# A nanobody against a cnidarian WSC domain-containing protein

A tryptophan on a loop of the target, a WSC domain-containing protein from Cnidaria, is the landmark of this site: all three binding loops (CDRs) of the starting nanobody reach it. Every structure and outcome here comes from a computer prediction, and none has been tested experimentally.

Target sequence: MRIEDLSVGVEYNSLGCFKDGTPQALPLLLKSFRGNIDWTDMTKIVRACAEIAKERGLPVFGIQYYGECWSGLDAENTYNKYGPSGNCWNGVGKEKTNYVYKI

Starting nanobody: QVQLVESGGGLVQAGDSLRLSCAASGRTSFLFAMAWFRQAPGKEREFVAAILLIFGSTYYADSVRGRFTISKDNAKNTVNLRMNSLKSEDTAIYYCAAGENYVGDGYSKEDYYEYWGQGTQVTVSS

Co-folded model of the target and the binder:
Amino acid sequence: MRIEDLSVGVEYNSLGCFKDGTPQALPLLLKSFRGNIDWTDMTKIVRACAEIAKERGLPVFGIQYYGECWSGLDAENTYNKYGPSGNCWNGVGKEKTNYVYKI
Amino acid sequence: QVQLVESGGGLVQAGDSLRLSCAASGRTSFLFAMAWFRQAPGKEREFVAAILLIFGSTYYADSVRGRFTISKDNAKNTVNLRMNSLKSEDTAIYYCAAGENYVGDGYSKEDYYEYWGQGTQVTVSS
Repeated sequence: MRIEDLSVGVEYNSLGCFKDGTPQALPLLLKSFRGNIDWTDMTKIVRACAEIAKERGLPVFGIQYYGECWSGLDAENTYNKYGPSGNCWNGVGKEKTNYVYKI
Repeated sequence: QVQLVESGGGLVQAGDSLRLSCAASGRTSFLFAMAWFRQAPGKEREFVAAILLIFGSTYYADSVRGRFTISKDNAKNTVNLRMNSLKSEDTAIYYCAAGENYVGDGYSKEDYYEYWGQGTQVTVSS
């Protein structure tokens, strides 16, 4: 067992802030953290969502409405389909908006 | 697992000022908003004011706008209600409330708030 395997969390990079629409750009709800958000450290939500996405083999995930963790089977090709947005806050999307990450 | 404790209520004369405080304890970093509601005898509980703890935005009922000010203590999750130009119709039990969710513009609704204090009496005599 390597010590590095015990100390490294899921790595991911920001793809940015994107509008959502109907049908959703990231249509698979992985988990909602609403009602259980530490508003003083939003990276907790992002890391938790990244871990779930990696466990499911989904390389792209997004956070919407402050604490909803979304993805999709084709998310690499769909995350930006409604165009960029400024409606994000502190690494997460607000209403109808995804802040998107790639593992 | 949030506890709310109000303080600062009492008997005052019409035209006086009074300051209420609400101290939150427990998992307070998970709170998004805190608010004051009040209930006069024989009436339904009504919204007074709210503050979004991280965003700083404030909301007021029309009946208190311009007279009451809600604010947050930067050092802790303590919220204050400064009440100026008090009137007899401000007589009520004042309740502190706290909620964990962002809900757009729903901060005047009791259903938003998951945690409630025991209340503090404010009596305004003529």

Numbering is sequential along each chain, with no antibody scheme. The tryptophan is the target's Trp39. The binder's CDR1 lies along target Asn36 to Trp39, CDR2 meets Trp39, Tyr66 and Trp89, and CDR3 reaches Arg34, Gly35, Trp39, Tyr65, Tyr66 and Glu95.

Each round makes substitutions in the template, the best binder so far, and is compared with it.

## CDR3 and its partners

Q: In round 1, what does N101D/Y107V do?

A: It is superior by the score and becomes the template. Asp101 keeps the hydrogen bond that Asn101 made to the backbone of target Gly35, packs against Arg34 and Gly35, and adds a salt bridge to Arg34. Binder Tyr102 also gains contact with target Trp39. Position 107 has no lasting contact either way, so the charge pair is the likelier cause, though it is not isolated.

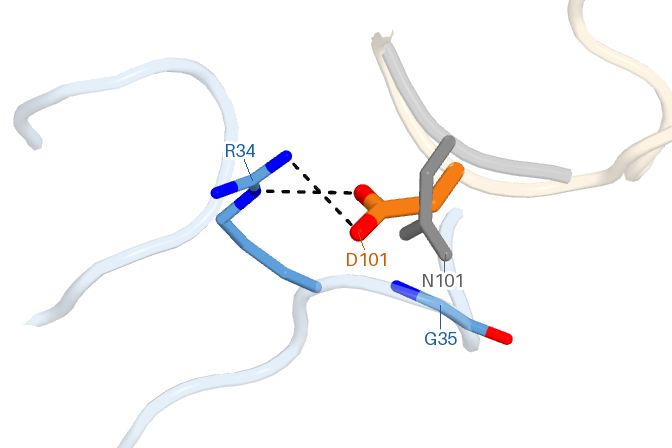
N101D beside target Arg34 and Gly35, with the old side chain gray, the new one orange and the target blue. Each close-up shows one of several predicted models, with close polar atoms joined by dashes; some don't hold up in repeat predictions, and the text doesn't count them.

Q: How does F55V/Y102W fare in round 2?

A: By the score it is far inferior, with no reliable binding pose. Binder Phe55 rested on target Tyr66 and Trp89, while Tyr102 lay against Trp39, Tyr65 and Tyr66 and hydrogen-bonded to Glu95. Valine may fall short of its aromatic partners, or tryptophan may be too bulky.

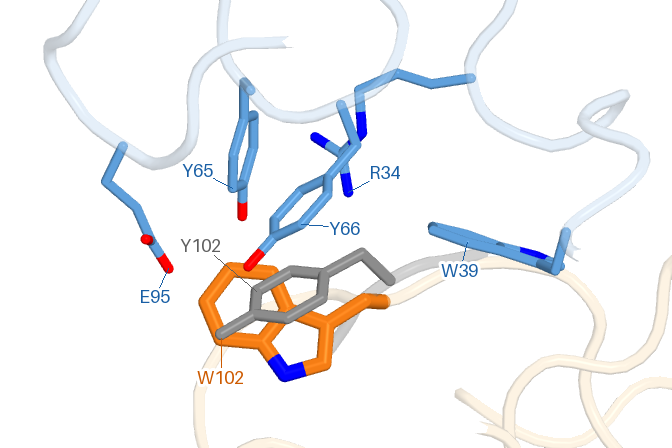
Y102W laid onto the template's pose, with target Arg34, Trp39, Tyr65, Tyr66 and Glu95.

Q: Round 3 tries S29Y/D101W. What follows?

A: The variant is far inferior, and the model cannot place it with confidence. Binder Ser29 in CDR1 hydrogen-bonded to target Asp38 and paired backbones with Trp39. Two small polar residues become large rings, and tryptophan cannot form the salt bridge to target Arg34. Either could be responsible.

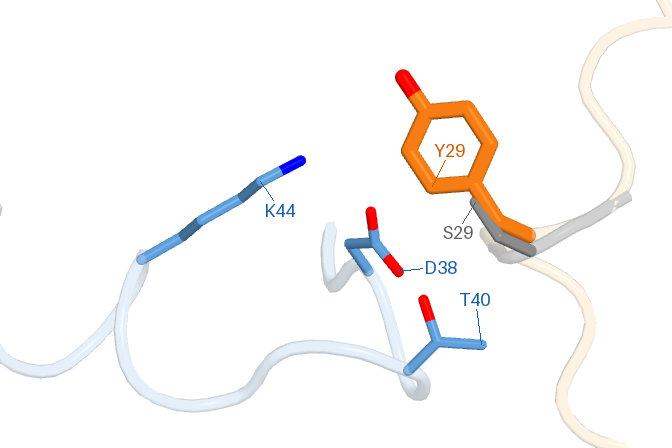
S29Y laid onto the template's pose, with target Asp38, Thr40 and Lys44.

## Around the target's Trp39

Q: What happens with F32R in round 4?

A: This single substitution is far inferior by the score and leaves no dependable pose. Binder Phe32 in CDR1 packed against target Trp39. Arginine can stack on tryptophan, but its length and charge apparently suit this spot poorly.

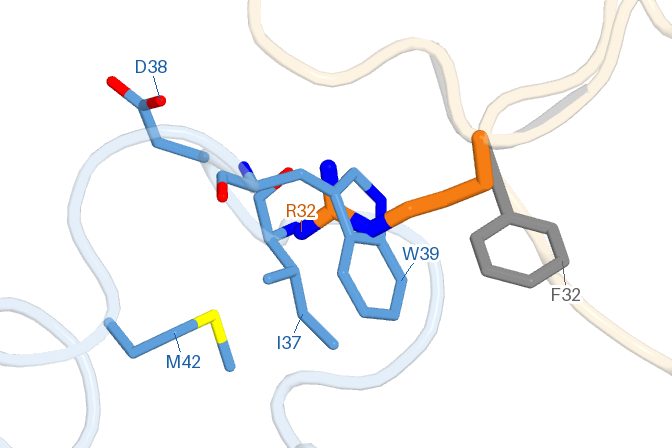
F32R laid onto the template's pose, with target Ile37, Asp38, Trp39 and Met42.

Q: And L31Q/F32P/I54L, in round 5?

A: The score marks it far inferior, and its placement is uncertain. All three binder positions bordered target Trp39: Leu31 only grazed it, Phe32 packed on it, and Ile54 touched both it and Trp89. Proline removes a ring and constrains the backbone, making it a plausible but unproven culprit.

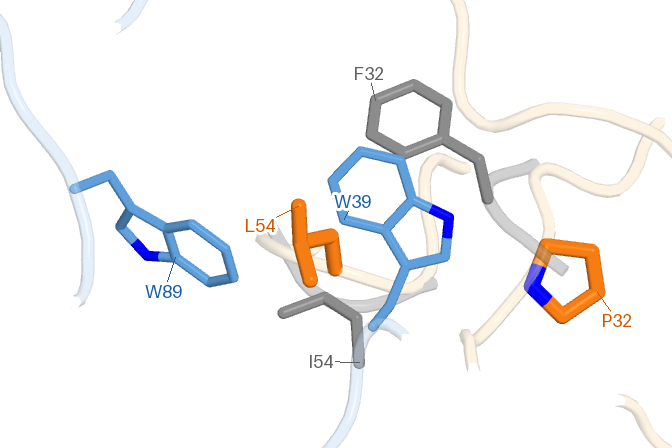
I54L and F32P laid onto the template's pose, with target Trp39 and Trp89.

## Where CDR1 and CDR3 meet the target loop

Q: Round 6 brings F30S/D101N/K109Y. How does it compare?

A: It is far inferior, without a settled pose. Binder Phe30 covered target Asn36, Ile37 and Asp38, a span serine cannot match. Asn101 gives up the negative charge, but the starting design docked with it, and Lys109 had no stable contact. Suspicion therefore falls mainly on position 30.

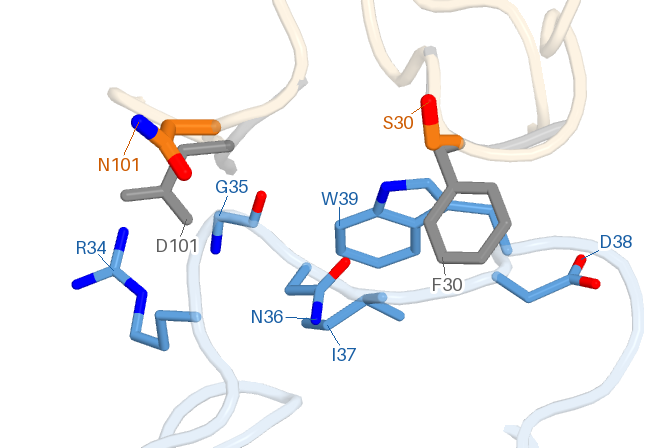
F30S and D101N laid onto the template's pose, with target Arg34 through Trp39.

Q: What does S29N/F30Y/Y102A yield in round 7?

A: A design superior by the score, which takes over as the template. Asn29 keeps the backbone pairing with target Trp39 and trades a hydrogen bond to Asp38 for packing on Thr40. Tyr30 preserves the contacts of Phe30. Ala102 still touches target Trp39 and Tyr66 and bonds to Arg34 through its backbone, but loses Tyr65 and Glu95, while binder Asp101 stops packing on Arg34. These contacts do not explain the gain, but they show that position 102 can do without a ring.

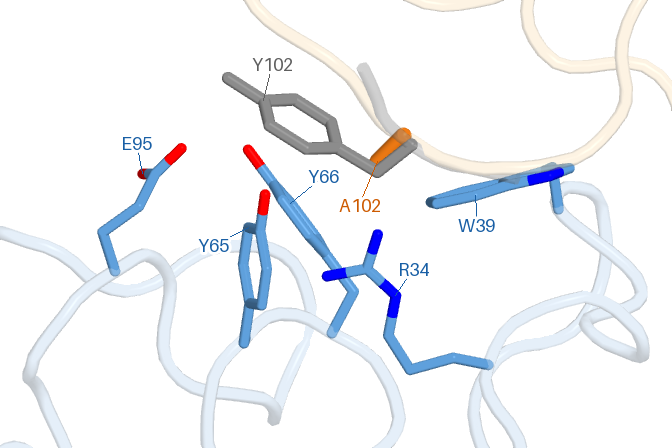
Y102A with target Arg34, Trp39, Tyr65, Tyr66 and Glu95.

Q: Where does Y30L/F55N land in round 8?

A: It proves far inferior. Leu30 keeps the backbone bond to target Trp39 but no longer covers Asn36 to Asp38, and Asn55 loses hold of Tyr66 and Trp89. Binder Asn29 shifts from target Thr40 to Asp38, Arg27 loses its bond to Asn36, and Ala102 gains one to Tyr65. The new polar contacts seem poor compensation for two aromatic rings.

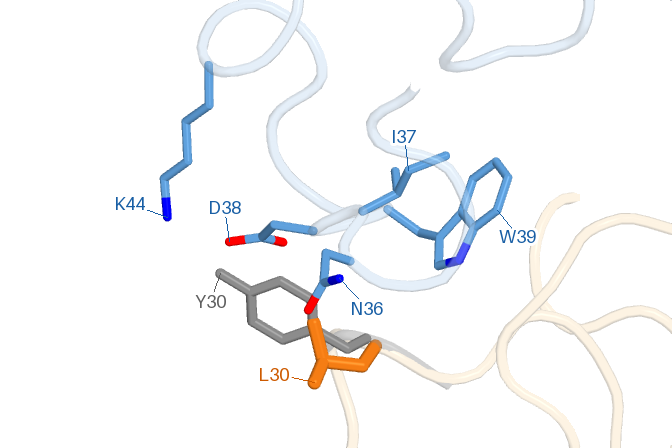
Y30L with target Asn36, Ile37, Asp38, Trp39 and Lys44.

Q: Round 9 tests N29H/L31Y/D101F. What is the result?

A: By the score it is far inferior, and no convincing pose emerges. Rings replace binder Asn29 against target Thr40, Leu31 at the edge of Trp39, and Asp101, which bonded to the Gly35 backbone. Crowding or the lost bond could be to blame.

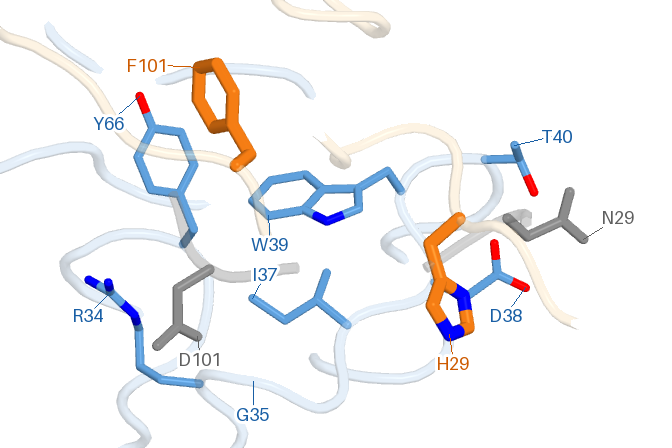
N29H and D101F laid onto the template's pose, with target Arg34, Gly35, Ile37 to Thr40 and Tyr66.

Q: What about R27S/L31W/F32M in round 10?

A: This variant is far inferior and cannot be docked reliably. Serine is probably too short for the hydrogen bond from binder Arg27 to target Asn36. Beside target Trp39, position 31 gains bulk while position 32 loses its flat ring. The effects cannot be separated.

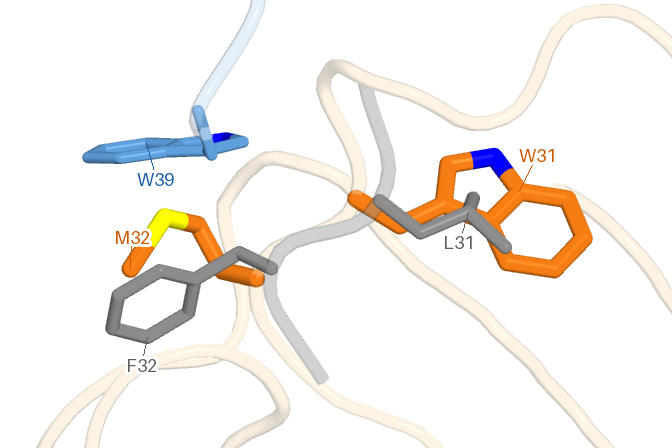
F32M and L31W laid onto the template's pose, with target Trp39.

Q: How does round 11 go with N29T/Y30T/L31W?

A: The score rates it far inferior, with the pose in doubt. Threonine lacks the broad face that binder Tyr30 laid over target Asn36 to Asp38. Two adjacent beta-branched residues might also disturb the backbone bonds to target Trp39, and tryptophan at 31 remains a suspect.

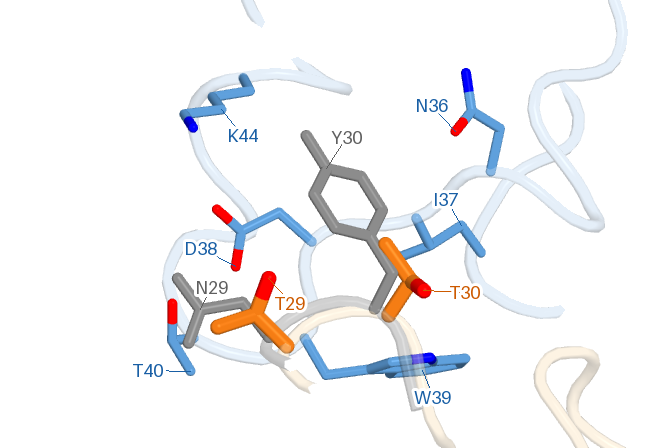
Y30T and N29T with target Asn36 to Thr40 and Lys44.

## The flanks of Trp39 and Gly35

Q: Round 12 makes F32S alone. What happens?

A: It is inferior by the score. Ser32 still touches target Trp39, but binder Glu100 and Ala102 lose their backbone bonds to Trp39 and Arg34, respectively. New contacts form from binder Asn29, Glu100 and Asp101 to target Asp38, Gly35 and Arg34. The ring may help position CDR3, though a small replacement is tolerated better than arginine was.

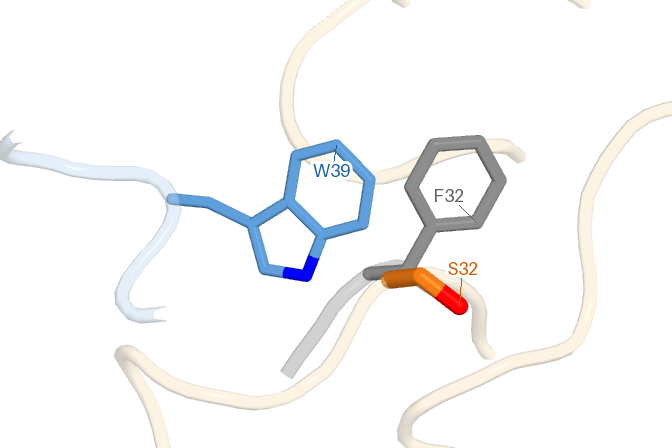
F32S with target Trp39.

Q: What comes of I54S in round 13?

A: The design is far inferior and has no trustworthy pose. Binder Ile54 in CDR2 packed against target Trp39 and Trp89. A short polar side chain presumably cannot supply the nonpolar surface those two tryptophans favor.

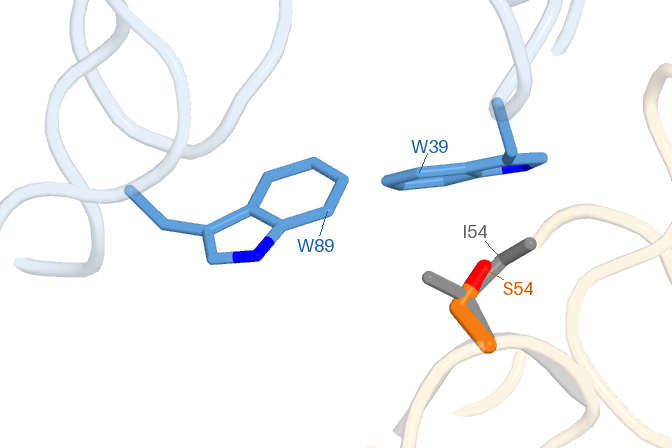
I54S laid onto the template's pose, with target Trp39 and Trp89.

Q: And E100T, in round 14?

A: It comes out superior by the score and is carried forward as the template. Glu100 offered only a backbone bond to target Trp39. Thr100 retains that, packs on Gly35 and hydrogen-bonds to its backbone, while binder Asp101 packs on Arg34 again. A short hydroxyl-bearing residue seems well matched to the backbone that glycine leaves exposed.

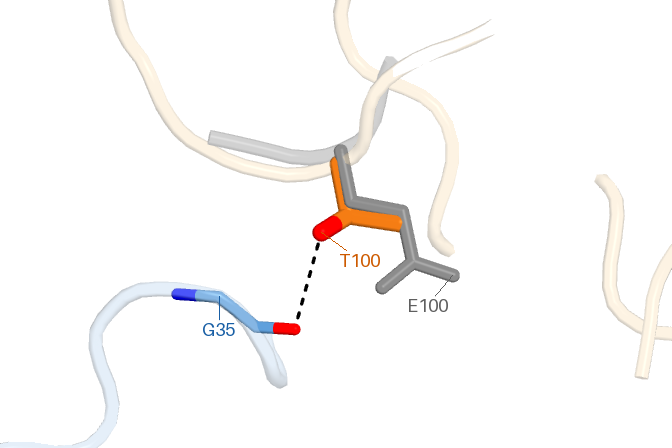
E100T with target Gly35.

## Across the three loops

Q: Round 15 combines R27Y/L31S/F55V. With what effect?

A: It is far inferior by the score, with no credible placement. The substitutions remove the binder arginine that bonded to target Asn36, the leucine skimming Trp39, and the ring against Tyr66 and Trp89. F55V also featured in round 2, which suggests a role without proving one.

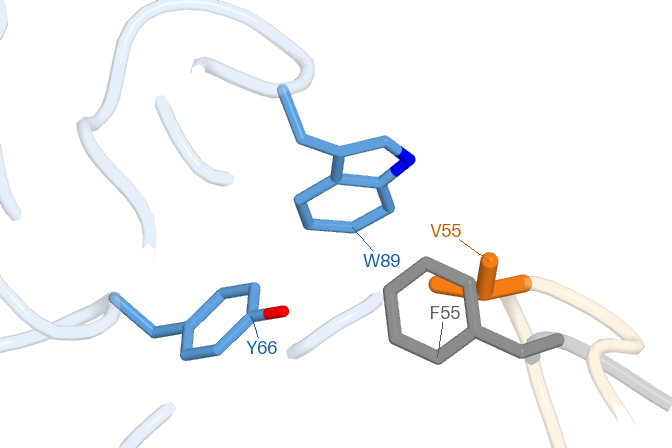
F55V with target Tyr66 and Trp89.

Q: How does N29I/T100W do in round 16?

A: The score finds it far inferior, and the pose is unresolved. Isoleucine puts a branched, nonpolar group where binder Asn29 met target Thr40. Tryptophan removes the hydroxyl of Thr100 and may be too large to sit against target Gly35.

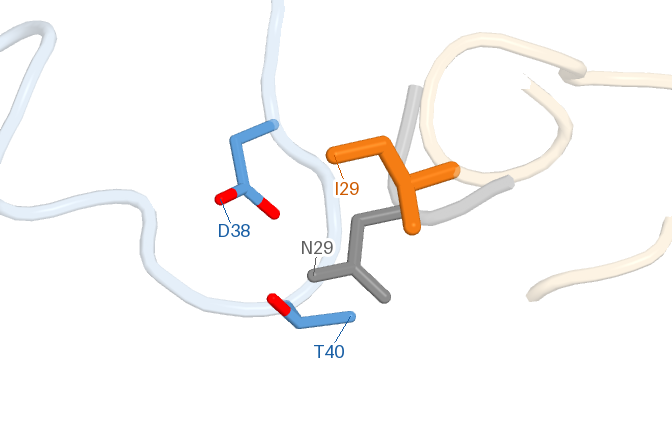
N29I with target Asp38 and Thr40.

Q: What does G99D do in round 17?

A: It leaves the design far inferior. Neither residue at this CDR3 position makes lasting contact with the target, yet binder Thr100 loses its backbone bond to Trp39 and Asp101 its packing on Gly35. Glycine probably permits a loop shape that aspartate disrupts.

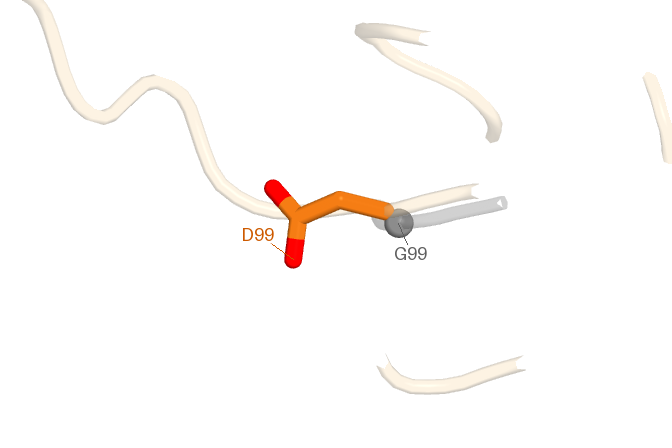
G99D, with no target residue close enough to be drawn.

Q: Round 18 tries Y30N. How does it turn out?

A: On its own it is far inferior by the score, giving no firm pose. Asparagine lacks the ring that binder Tyr30 spread across target Asn36, Ile37 and Asp38. This supports the reading that lost aromatic surface contributed in rounds 6, 8 and 11.

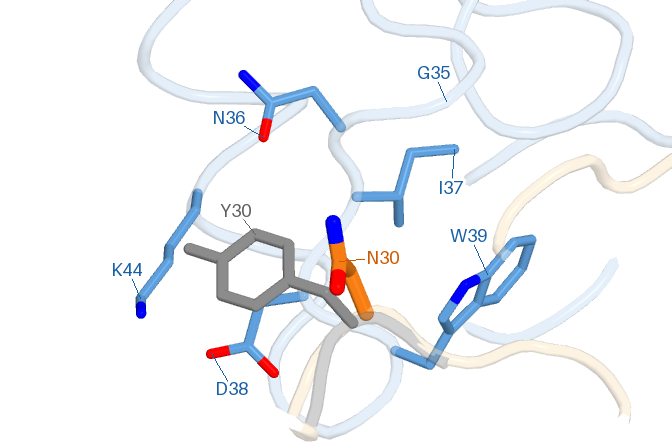
Y30N laid onto the template's pose, with target Gly35 to Trp39 and Lys44.

Q: What is the outcome of I54Y/T100L/D101Y in round 19?

A: The variant is inferior by the score. Tyr54 keeps contact with target Trp39 and Trp89 and adds Thr40. Leu100 still packs on target Gly35 but loses the hydrogen bonds to Gly35 and Trp39, and Tyr101 touches Arg34 and Gly35 without a salt bridge. The polar losses probably outweigh the added packing.

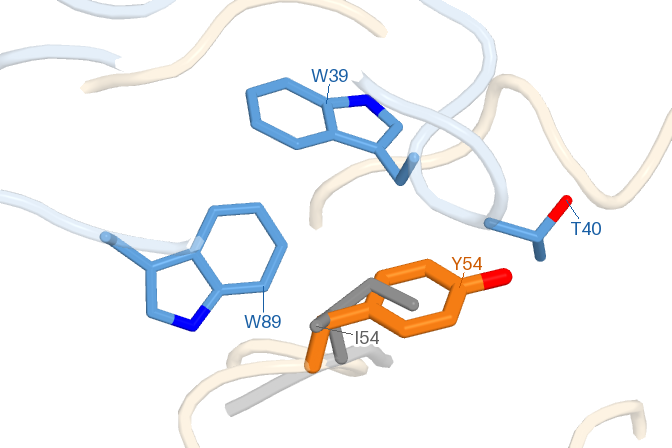
I54Y with target Trp39, Thr40 and Trp89.

## What the target wants

The best design is the round 14 template, carrying S29N/F30Y/E100T/N101D/Y102A/Y107V. By the score it is far superior to the start, and its interface is predicted with confidence.

Final nanobody: QVQLVESGGGLVQAGDSLRLSCAASGRTNYLFAMAWFRQAPGKEREFVAAILLIFGSTYYADSVRGRFTISKDNAKNTVNLRMNSLKSEDTAIYYCAAGTDAVGDGVSKEDYYEYWGQGTQVTVSS

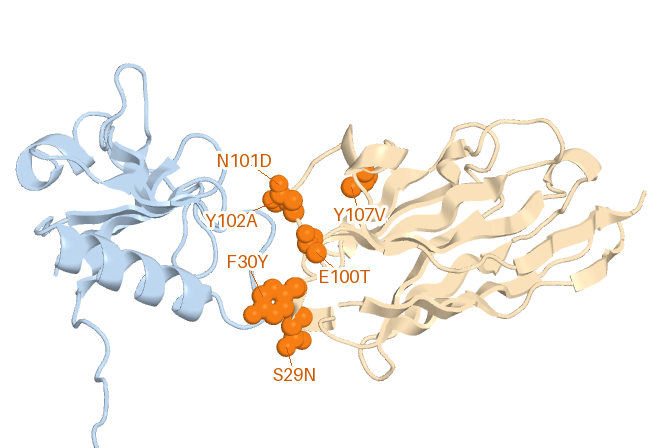
The whole final complex, target pale blue and binder pale orange, with side chains that differ from the start as orange spheres.

The predictions favor surrounding the target's Trp39 with nonpolar side chains and backbone hydrogen bonds. On the binder, that means an aromatic ring at 30 over target Asn36 to Asp38, phenylalanine at 32 against Trp39, and a hydrophobic residue at 54 touching both tryptophans. Phe55 against target Tyr66 and Trp89, Arg27 bonded to Asn36 and a compact polar residue at 29 also look worth keeping, though none was changed alone.

In CDR3, the predictions favor glycine at 99, threonine at 100 for the target's Gly35 backbone, and aspartate at 101 for its Arg34, with alanine sufficient at 102. They count against small polar residues at 30, 32 and 54, arginine at 32 and aspartate at 99. Bulky residues at 29, 100 and 101 also look risky, although that evidence comes only from combined substitutions.